Scientist: A leucine on a helix of our target is ringed by side chains from a nanobody (VHH). The target is an HPr family phosphocarrier protein from Desulfosarcina: MSTRTITLQIVNALGLHARPAAQLAQLAGRAKGGVWIARGAEKINAGSLLDILTLGCMQGETITLSADDTADLDILEQMAGLVRSGFGEP

The starting nanobody is: QVQLQESGGGLVQPGGSLRLSCAASGSTSSIYATGWYRQVPGKERELVATIFDDDFTVFADSARGRFTISRGNAKNTVYLQMNNLKPEDTAVYYCWSLSRSNLRKVTWGQGTQVTVSS

The predicted pose of the binder on its target:
């Protein structure tokens, strides 16, 4: 049984700046259906680099990743992996 | 405030090339990112290419290898070079920019039509 949502904390010092946002958007862009990032009540399309940057998530903030289509759970897990690793940044 | 002016769209045959320009004016020193969206009627918009203030670039998979994005240093202009154009590249292309002074405010150009047809 797979989950359709994953809740994570931003761990890298600079948060969802240019490069992390681009990595997430590229990965989400491969999805067959909608893939989303939420912070609190604000939910945006993860395939939109612009929406990710305007969300403005900082280190320590909590985000929720979700996918509308079960075909995209693999993509959701890969996105979660990027977030958990801090995008390879300190 | 930043204002954006697109140019360079038009009609081109399959396999052809176009170069779009996005000229920024106003408070341009705070620009964080500039890029291009495209909108095909009846389809979801697609973020095509982005260039950041440190010249880092990102491309949609559909554009990778065919399109390049660059900055003209002296003129605050960003170029999208589109090569090997295909009918599916037909869309209105919008330039956009994002300022560090307000990350929640996107400035949009008016759009320029690109049509790829024989």
């Amino acid at each position: 049984m797979s989950t359709r949502t994953i809740t994570l904390q931003i761990v890298n010092a600079l948060g969802l700046h240019a490069r992390p946002a681009a990595q997430l958007a590229q990965l989400a862009g491969r999805a067959k259906g909608g893939v989303w990032i939420a912070r609190g009540a604000e939910k945006i399309n993860a395939g939109s680099l612009l929406d990710i940057l305007t969300l403005g998530c900082m280190q320590g903030e909590t985000i929720t990743l979700s996918a509308d289509d079960t075909a995209d759970l693999d993509i959701l897990e890969q996105m979660a992996g990027l977030v958990r690793s801090g995008f390879g940044e300190p | 405030q930043v204002q954006l002016q697109e140019s360079g769209g038009g009609l081109v045959q399959p396999g052809g090339s176009l170069r779009l320009s996005c000229a920024a004016s106003g408070s341009t020193s705070s620009i964080y990112a500039t890029g291009w969206y495209r909108q095909v009627p009846g389809k979801e918009r697609e973020l095509v290419a982005t260039i950041f203030d440190d010249d880092f670039t990102v491309f949609a998979d559909s554009a990778r290898g065919r399109f390049t994005i660059s900055r003209g240093n002296a003129k605050n202009t960003v170029y999208l070079q589109m090569n090997n154009l295909k009918p599916e590249d037909t869309a209105v292309y919008y330039c956009w920019s994002l300022s560090r002074s307000n990350l929640r405010k996107v400035t949009w150009g008016q759009g320029t039509q690109v049509t790829v047809s024989s």

Colleague: That leucine is the target's Leu50, numbering each chain sequentially rather than by an antibody scheme. Every structure and outcome here is a computed prediction, with no binding measurement behind it. Each mutant is compared with the parent sequence, meaning the best design so far.

Scientist: Is p.Arg104Ser, in the binder's CDR3 loop, deleterious to binding?

Colleague: Yes, severely so in the prediction. Arg104 forms a salt bridge with the target's Glu42 and a hydrogen bond to its Leu55 backbone, despite lying near its positively charged Arg39. Serine probably lacks the reach and charge to substitute, and no reliable complex emerges.

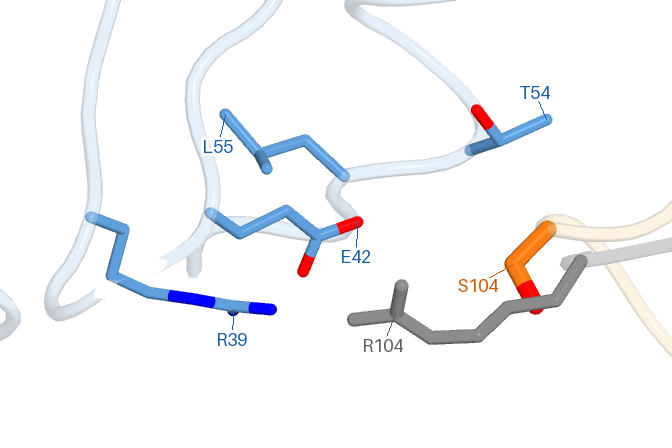
The p.Arg104Ser mutant is overlaid on the parent pose, with the old side chain gray, the new one orange, and target Arg39, Glu42, Thr54 and Leu55 blue. Only one of the repeated predictions is pictured each time, with dashes for its possible hydrogen bonds; the discussion ignores those that don't recur across predictions.

Scientist: And p.Arg104Tyr: good idea or bad idea for binding?

Colleague: Bad idea; predicted binding drops sharply, and the nanobody's placement becomes uncertain. Tyrosine is longer than serine and can donate a hydrogen bond, but it has no positive charge to offer the target's Glu42.

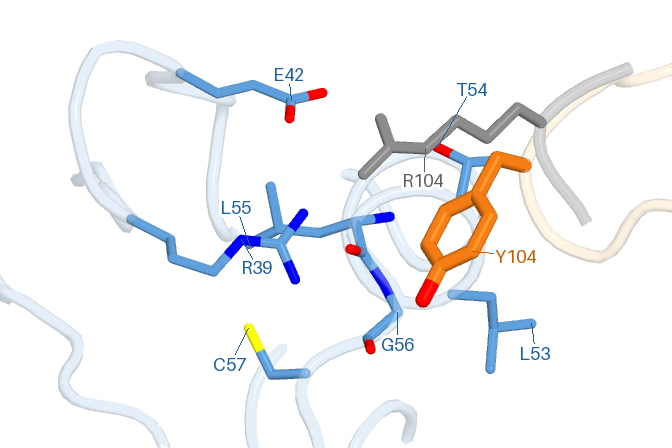
The p.Arg104Tyr mutant is overlaid on the parent pose near target Arg39, Glu42 and Leu55.

Scientist: Would p.Phe52Val, in CDR2, tighten or loosen the grip?

Colleague: Loosen it, the model says. Phe52 rests against a hydrophobic patch formed by the target's Ala18, Leu49 and Leu53. Valine may be too small to span it, though the mutant's geometry is too uncertain to tell.

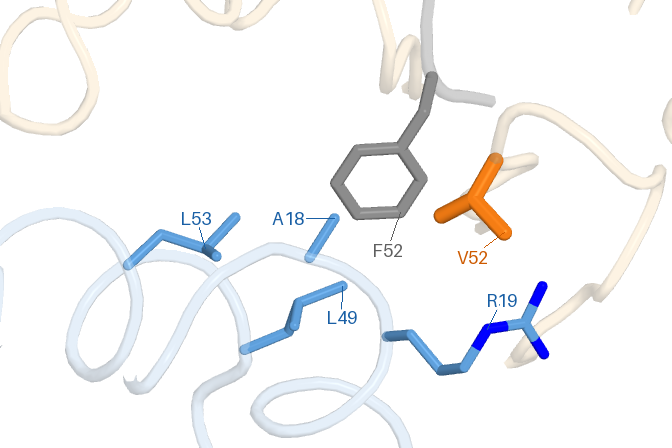
The p.Phe52Val site is shown with target Ala18, Arg19, Leu49 and Leu53.

Scientist: What's the binding verdict on p.Tyr32Leu, in CDR1?

Colleague: Unfavorable: much weaker predicted binding. Tyr32 touches the target's Ala18 and Leu53 and hydrogen-bonds to the Ala18 backbone. Leucine's side chain cannot make that bond, which may be why the mutant finds no convincing fit.

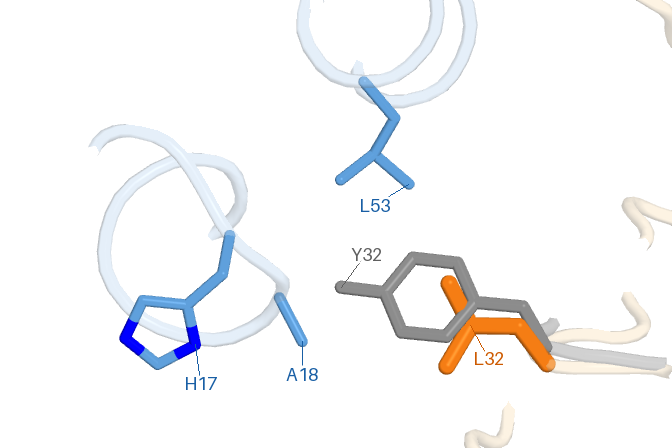
The p.Tyr32Leu mutant is superimposed on the parent pose beside target His17, Ala18 and Leu53.

Scientist: Does p.Phe56Ile, in CDR2, harm binding?

Colleague: Yes, the computed loss is large, with no dependable arrangement of the pair. Phe56 lies against the target's Arg19. Flat aromatic rings make good partners for arginine, and branched isoleucine presumably cannot imitate that surface.

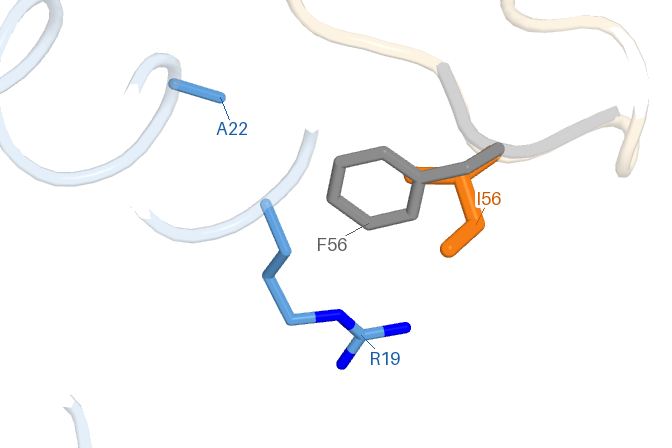
The p.Phe56Ile mutant is overlaid on the parent pose beside target Arg19 and Ala22.

Scientist: Is p.Leu98Phe, in CDR3, a good idea or a bad one?

Colleague: A bad one; expected affinity falls steeply. Leu98 nestles among the target's Leu50, Leu53 and Thr54. Phenylalanine is hydrophobic too, so crowding by its rigid ring is plausible, but there is no trustworthy structure to confirm it.

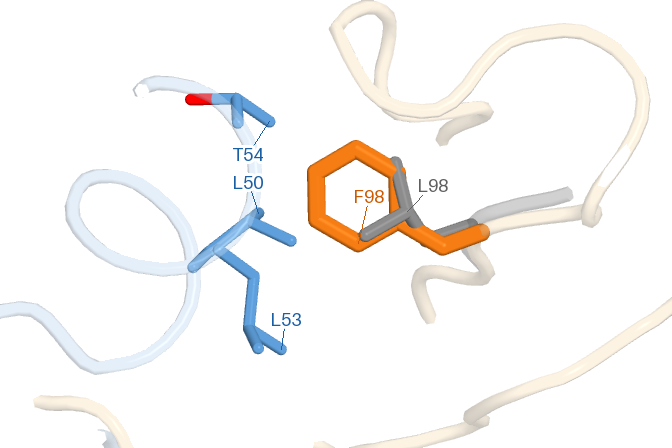
The p.Leu98Phe mutant is superimposed on the parent pose with target Leu50, Leu53 and Thr54.

Scientist: Would p.Phe52Leu tighten or loosen the hold?

Colleague: Loosen it greatly, by prediction, leaving the binding mode unresolved. Leucine is larger than valine, yet it also fails to replace the ring against the target's Ala18, Leu49 and Leu53. That suggests shape matters here as well as hydrophobicity.

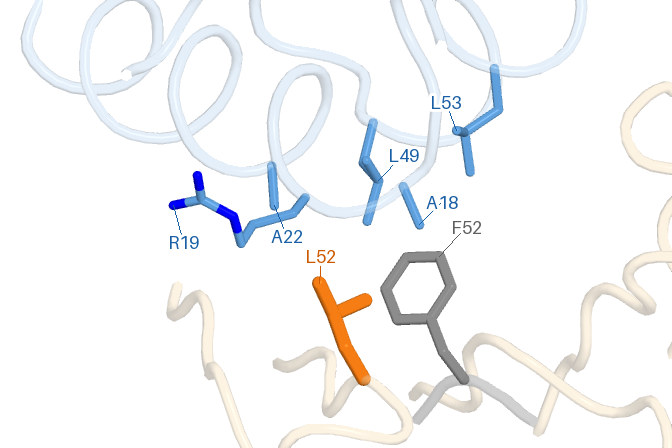
The p.Phe52Leu site is shown with target Ala18, Leu49 and Leu53.

Scientist: What's the verdict on p.Val58Lys, in CDR2?

Colleague: Unfavorable: far weaker modelled binding, with no clear docking position. Val58 makes a nonpolar contact with the target's Ala22. Lysine brings extra length and a charge that is probably costly to shield from water there.

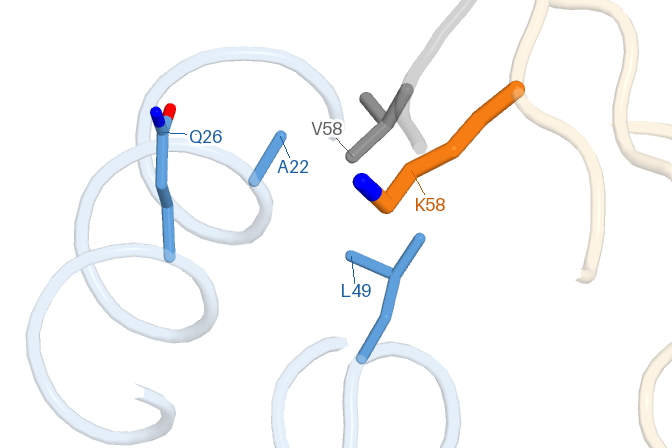
The p.Val58Lys site is shown with target Ala22, Gln26 and Leu49.

Scientist: Is p.Tyr32Met deleterious?

Colleague: Yes, strongly, according to the model, which cannot place this mutant with confidence. Methionine is more flexible than leucine but likewise lacks tyrosine's ring and hydroxyl. Either feature could be what matters beside the target's Ala18.

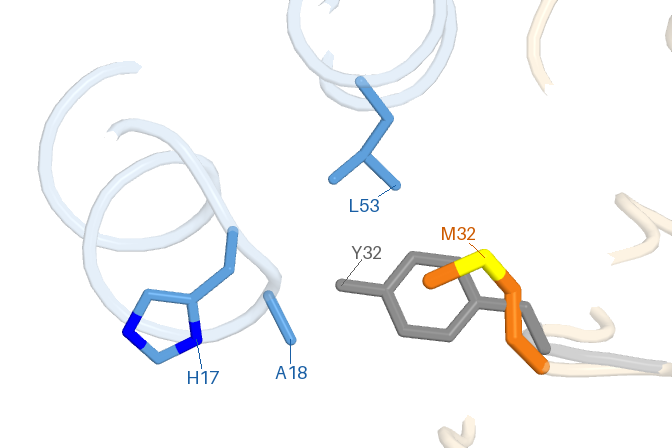
The p.Tyr32Met mutant is overlaid on the parent pose near target His17, Ala18 and Leu53.

Scientist: How about p.Arg104Trp: good idea or bad?

Colleague: Bad; predicted binding falls a long way, and the complex is poorly defined. Tryptophan has bulk and a hydrogen-bond donor but cannot form the salt bridge to the target's Glu42. Small and large replacements both suffer, which points toward arginine's charged tip.

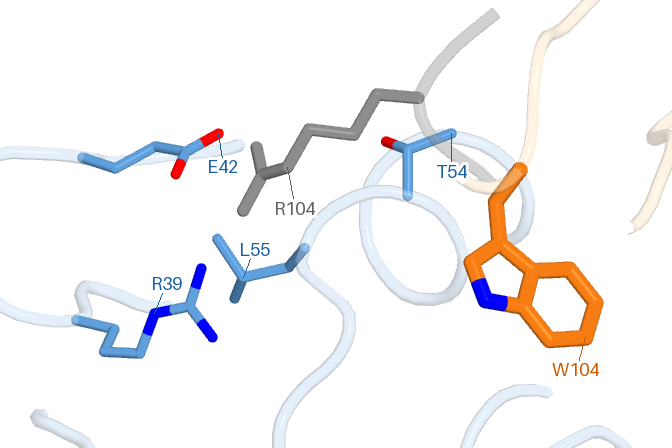
The p.Arg104Trp mutant is overlaid on the parent pose near target Arg39, Glu42, Thr54 and Leu55.

Scientist: Would p.Trp96Val, in CDR3, tighten or loosen the grip?

Colleague: Tighten it, in the prediction, so this mutant becomes the parent sequence. Valine touches the target's Leu50, as tryptophan does. Elsewhere, the binder's Tyr37 and Trp108 come away from Leu50, while its Phe56 takes over from Tyr32 in packing against the target's Ala18. A smaller side chain may let the surfaces settle differently, but the contacts alone don't explain the gain.

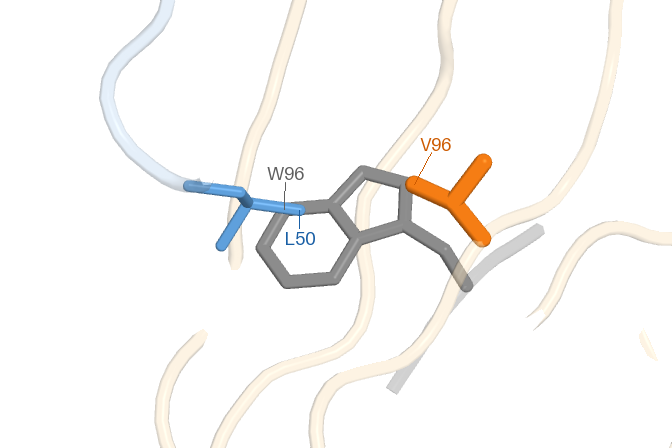
The p.Trp96Val site is shown with target Leu50.

Scientist: What's the binding verdict on p.Val106Met, also in CDR3?

Colleague: Favorable: stronger predicted binding. Valine touches the target's Leu50, whereas methionine reaches Thr54 as well, probably thanks to its longer, flexible chain. In the binder's framework, Tyr37 gains a hydrogen bond to target Asp51, and Leu47 meets target Ser48. The binder's Phe56 and Val96 lose contact with target Ala22 and Leu50, respectively. Met106 joins Val96 in the parent sequence.

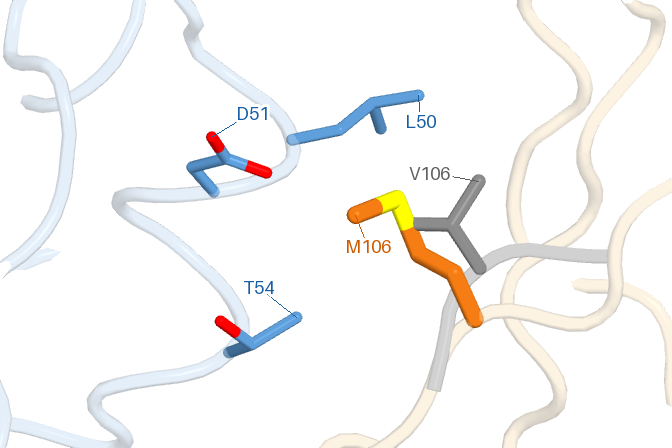
The p.Val106Met site is shown with target Leu50, Asp51 and Thr54.

Scientist: Is p.Leu103Arg, in the same loop, deleterious?

Colleague: No, it is predicted to be about neutral. Either side chain only grazes the target's Leu53 and Thr54, so the new charge can probably stay in water. The binder's Phe56 regains contact with target Ala22 without clear benefit, and the parent sequence stands.

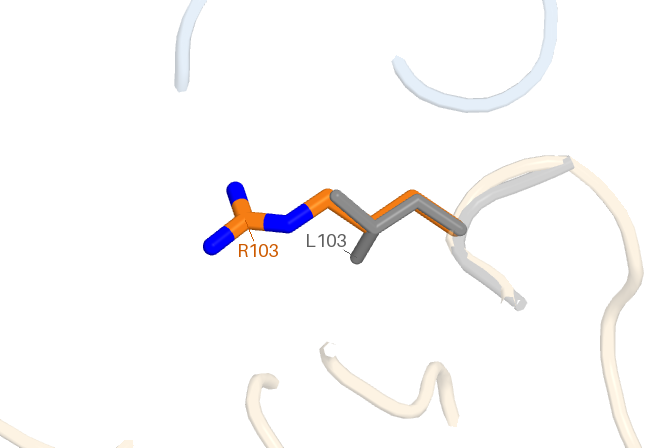
The p.Leu103Arg site is shown, with no target residue close enough to draw.

Scientist: With Val96 and Met106 in place, is p.Arg104Tyr a good or bad idea?

Colleague: Bad; computed binding again plunges, with no credible pose. In this parent sequence, Arg104 hydrogen-bonds to the target's Thr54 backbone, leans on its Leu55 and still pairs with its Glu42. The salt bridge is common to both backgrounds, supporting the case for charge.

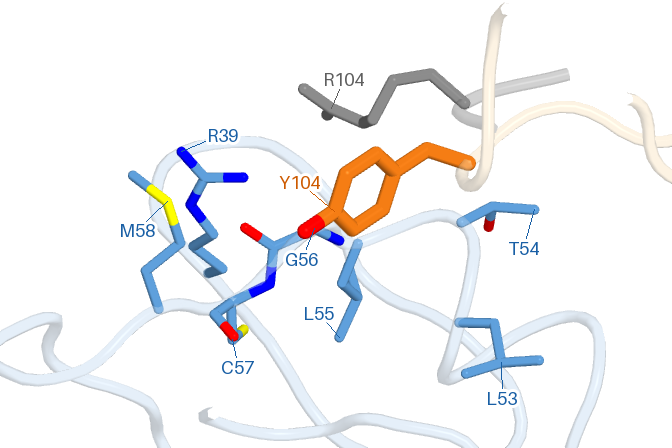
The p.Arg104Tyr mutant is superimposed on the parent pose near target Arg39, Thr54 and Leu55.

Scientist: Would p.Leu103Asn tighten or loosen the hold?

Colleague: Neither, the model suggests. Like leucine, asparagine scarcely reaches the target's Leu53 and Thr54. The binder's Asp54 gains a salt bridge to target Arg19, and its Phe56 meets target Ala22, but these bring no net advantage. The mutation is not kept.

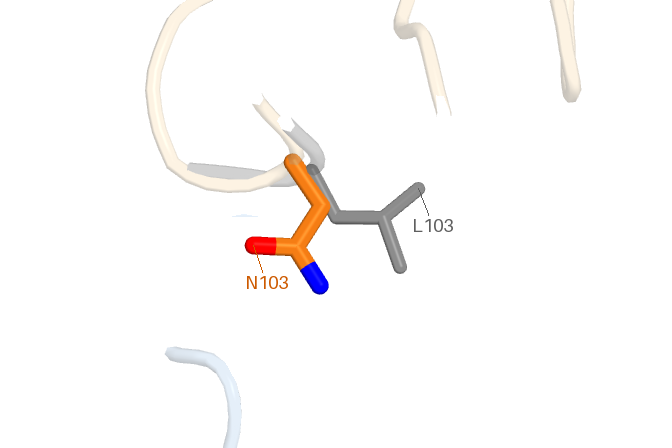
The p.Leu103Asn site is shown, with no target residue near enough to include.

Scientist: What's the verdict on p.Phe52Val in this parent sequence?

Colleague: Unfavorable: much weaker binding is expected. Valine keeps the contact with the target's Ala18 but loses its Leu49 and Leu53, consistent with the ring bridging that patch. New contacts from binder Phe56 to target Ala22 and from binder Val96 to target Leu50 do not compensate.

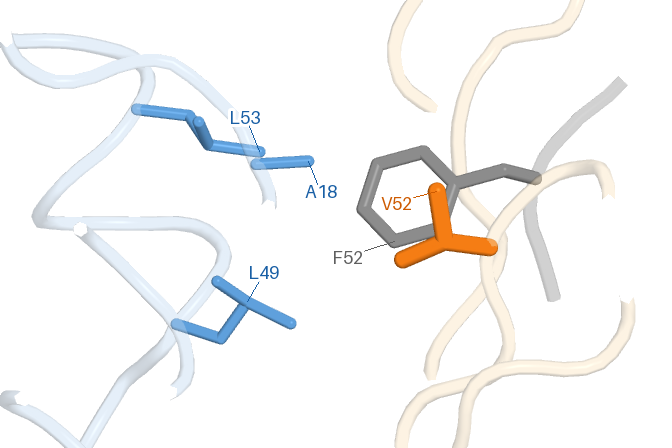
The p.Phe52Val site is shown with target Ala18, Leu49 and Leu53.

Scientist: Does p.Met106Asn harm binding?

Colleague: Yes, the predicted harm is large. Asparagine trades methionine's packing against the target's Leu50 and Thr54 for a hydrogen bond to its Asp51. The binder's Tyr37 and Val96 return to Leu50, and its Arg104 bonds to the target's Leu55 backbone. Those gains apparently cannot replace nonpolar coverage from position 106.

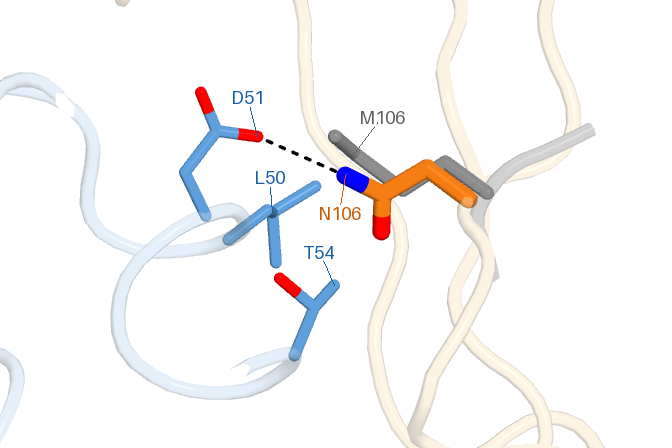
The p.Met106Asn site is shown with target Leu50, Asp51 and Thr54.

Scientist: And p.Phe56Trp: good idea or bad idea?

Colleague: Good idea; predicted affinity rises, and the mutation is kept. Phenylalanine rests on the target's Arg19, while tryptophan covers Ala18 and Ala22 too. Its double ring seems to preserve the aromatic face that isoleucine lacks while spreading farther along the helix.

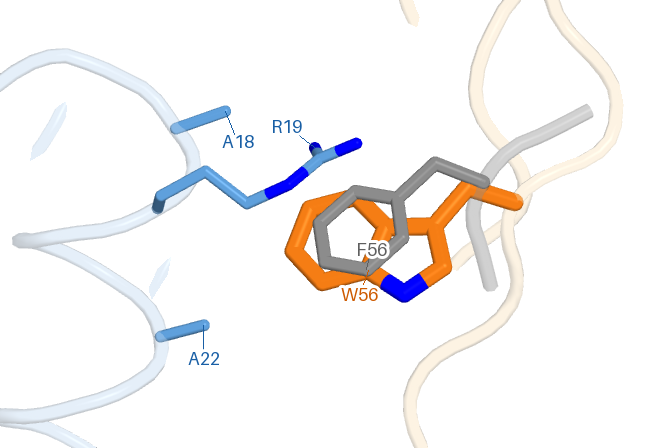
The p.Phe56Trp site is shown with target Ala18, Arg19 and Ala22.

Scientist: Which design comes out best overall?

Colleague: The one combining p.Phe56Trp, p.Trp96Val and p.Val106Met, which has a confidently modelled interface and is predicted to bind far better than the start: QVQLQESGGGLVQPGGSLRLSCAASGSTSSIYATGWYRQVPGKERELVATIFDDDWTVFADSARGRFTISRGNAKNTVYLQMNNLKPEDTAVYYCVSLSRSNLRKMTWGQGTQVTVSS

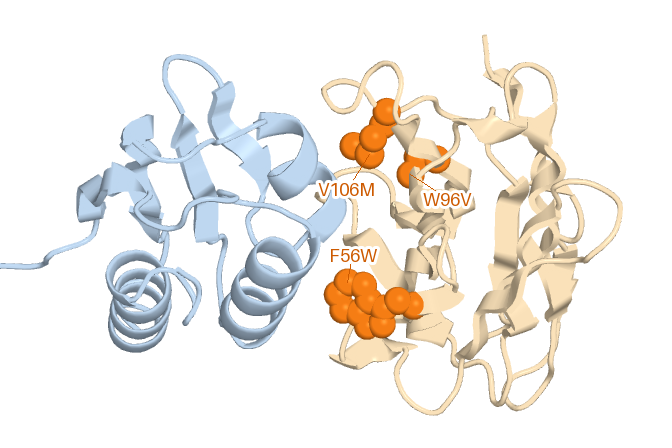
The whole final complex is shown with the target pale blue, the binder pale orange, and side chains that differ from the start as orange spheres.

Scientist: So what does this target want from a binder?

Colleague: The predictions favor well-fitted nonpolar side chains over its helices, with polar contacts alongside. On the binder, that means Phe52 across target Ala18, Leu49 and Leu53, a broad aromatic Trp56 against target Arg19, and a long, nonpolar Met106 over target Leu50 and Thr54. Arg104, paired with target Glu42, outperforms every replacement tried.

The binder's framework contributes in the final model too, although no mutation tests it. Tyr37 hydrogen-bonds to target Ser48 and Asp51, Arg45 forms a salt bridge with that aspartate, and Leu47 lies against target Ser48, Leu49 and Leu50.

Bigger is not always better: the predictions prefer valine to tryptophan at binder position 96 and leucine to phenylalanine at 98, while 103 tolerates both polar replacements. They argue against aliphatic substitutes for the rings at 52 and 56, asparagine at 106, and losing the arginine at 104. In the starting design, at least, they also disfavor replacing Tyr32 or putting lysine at 58.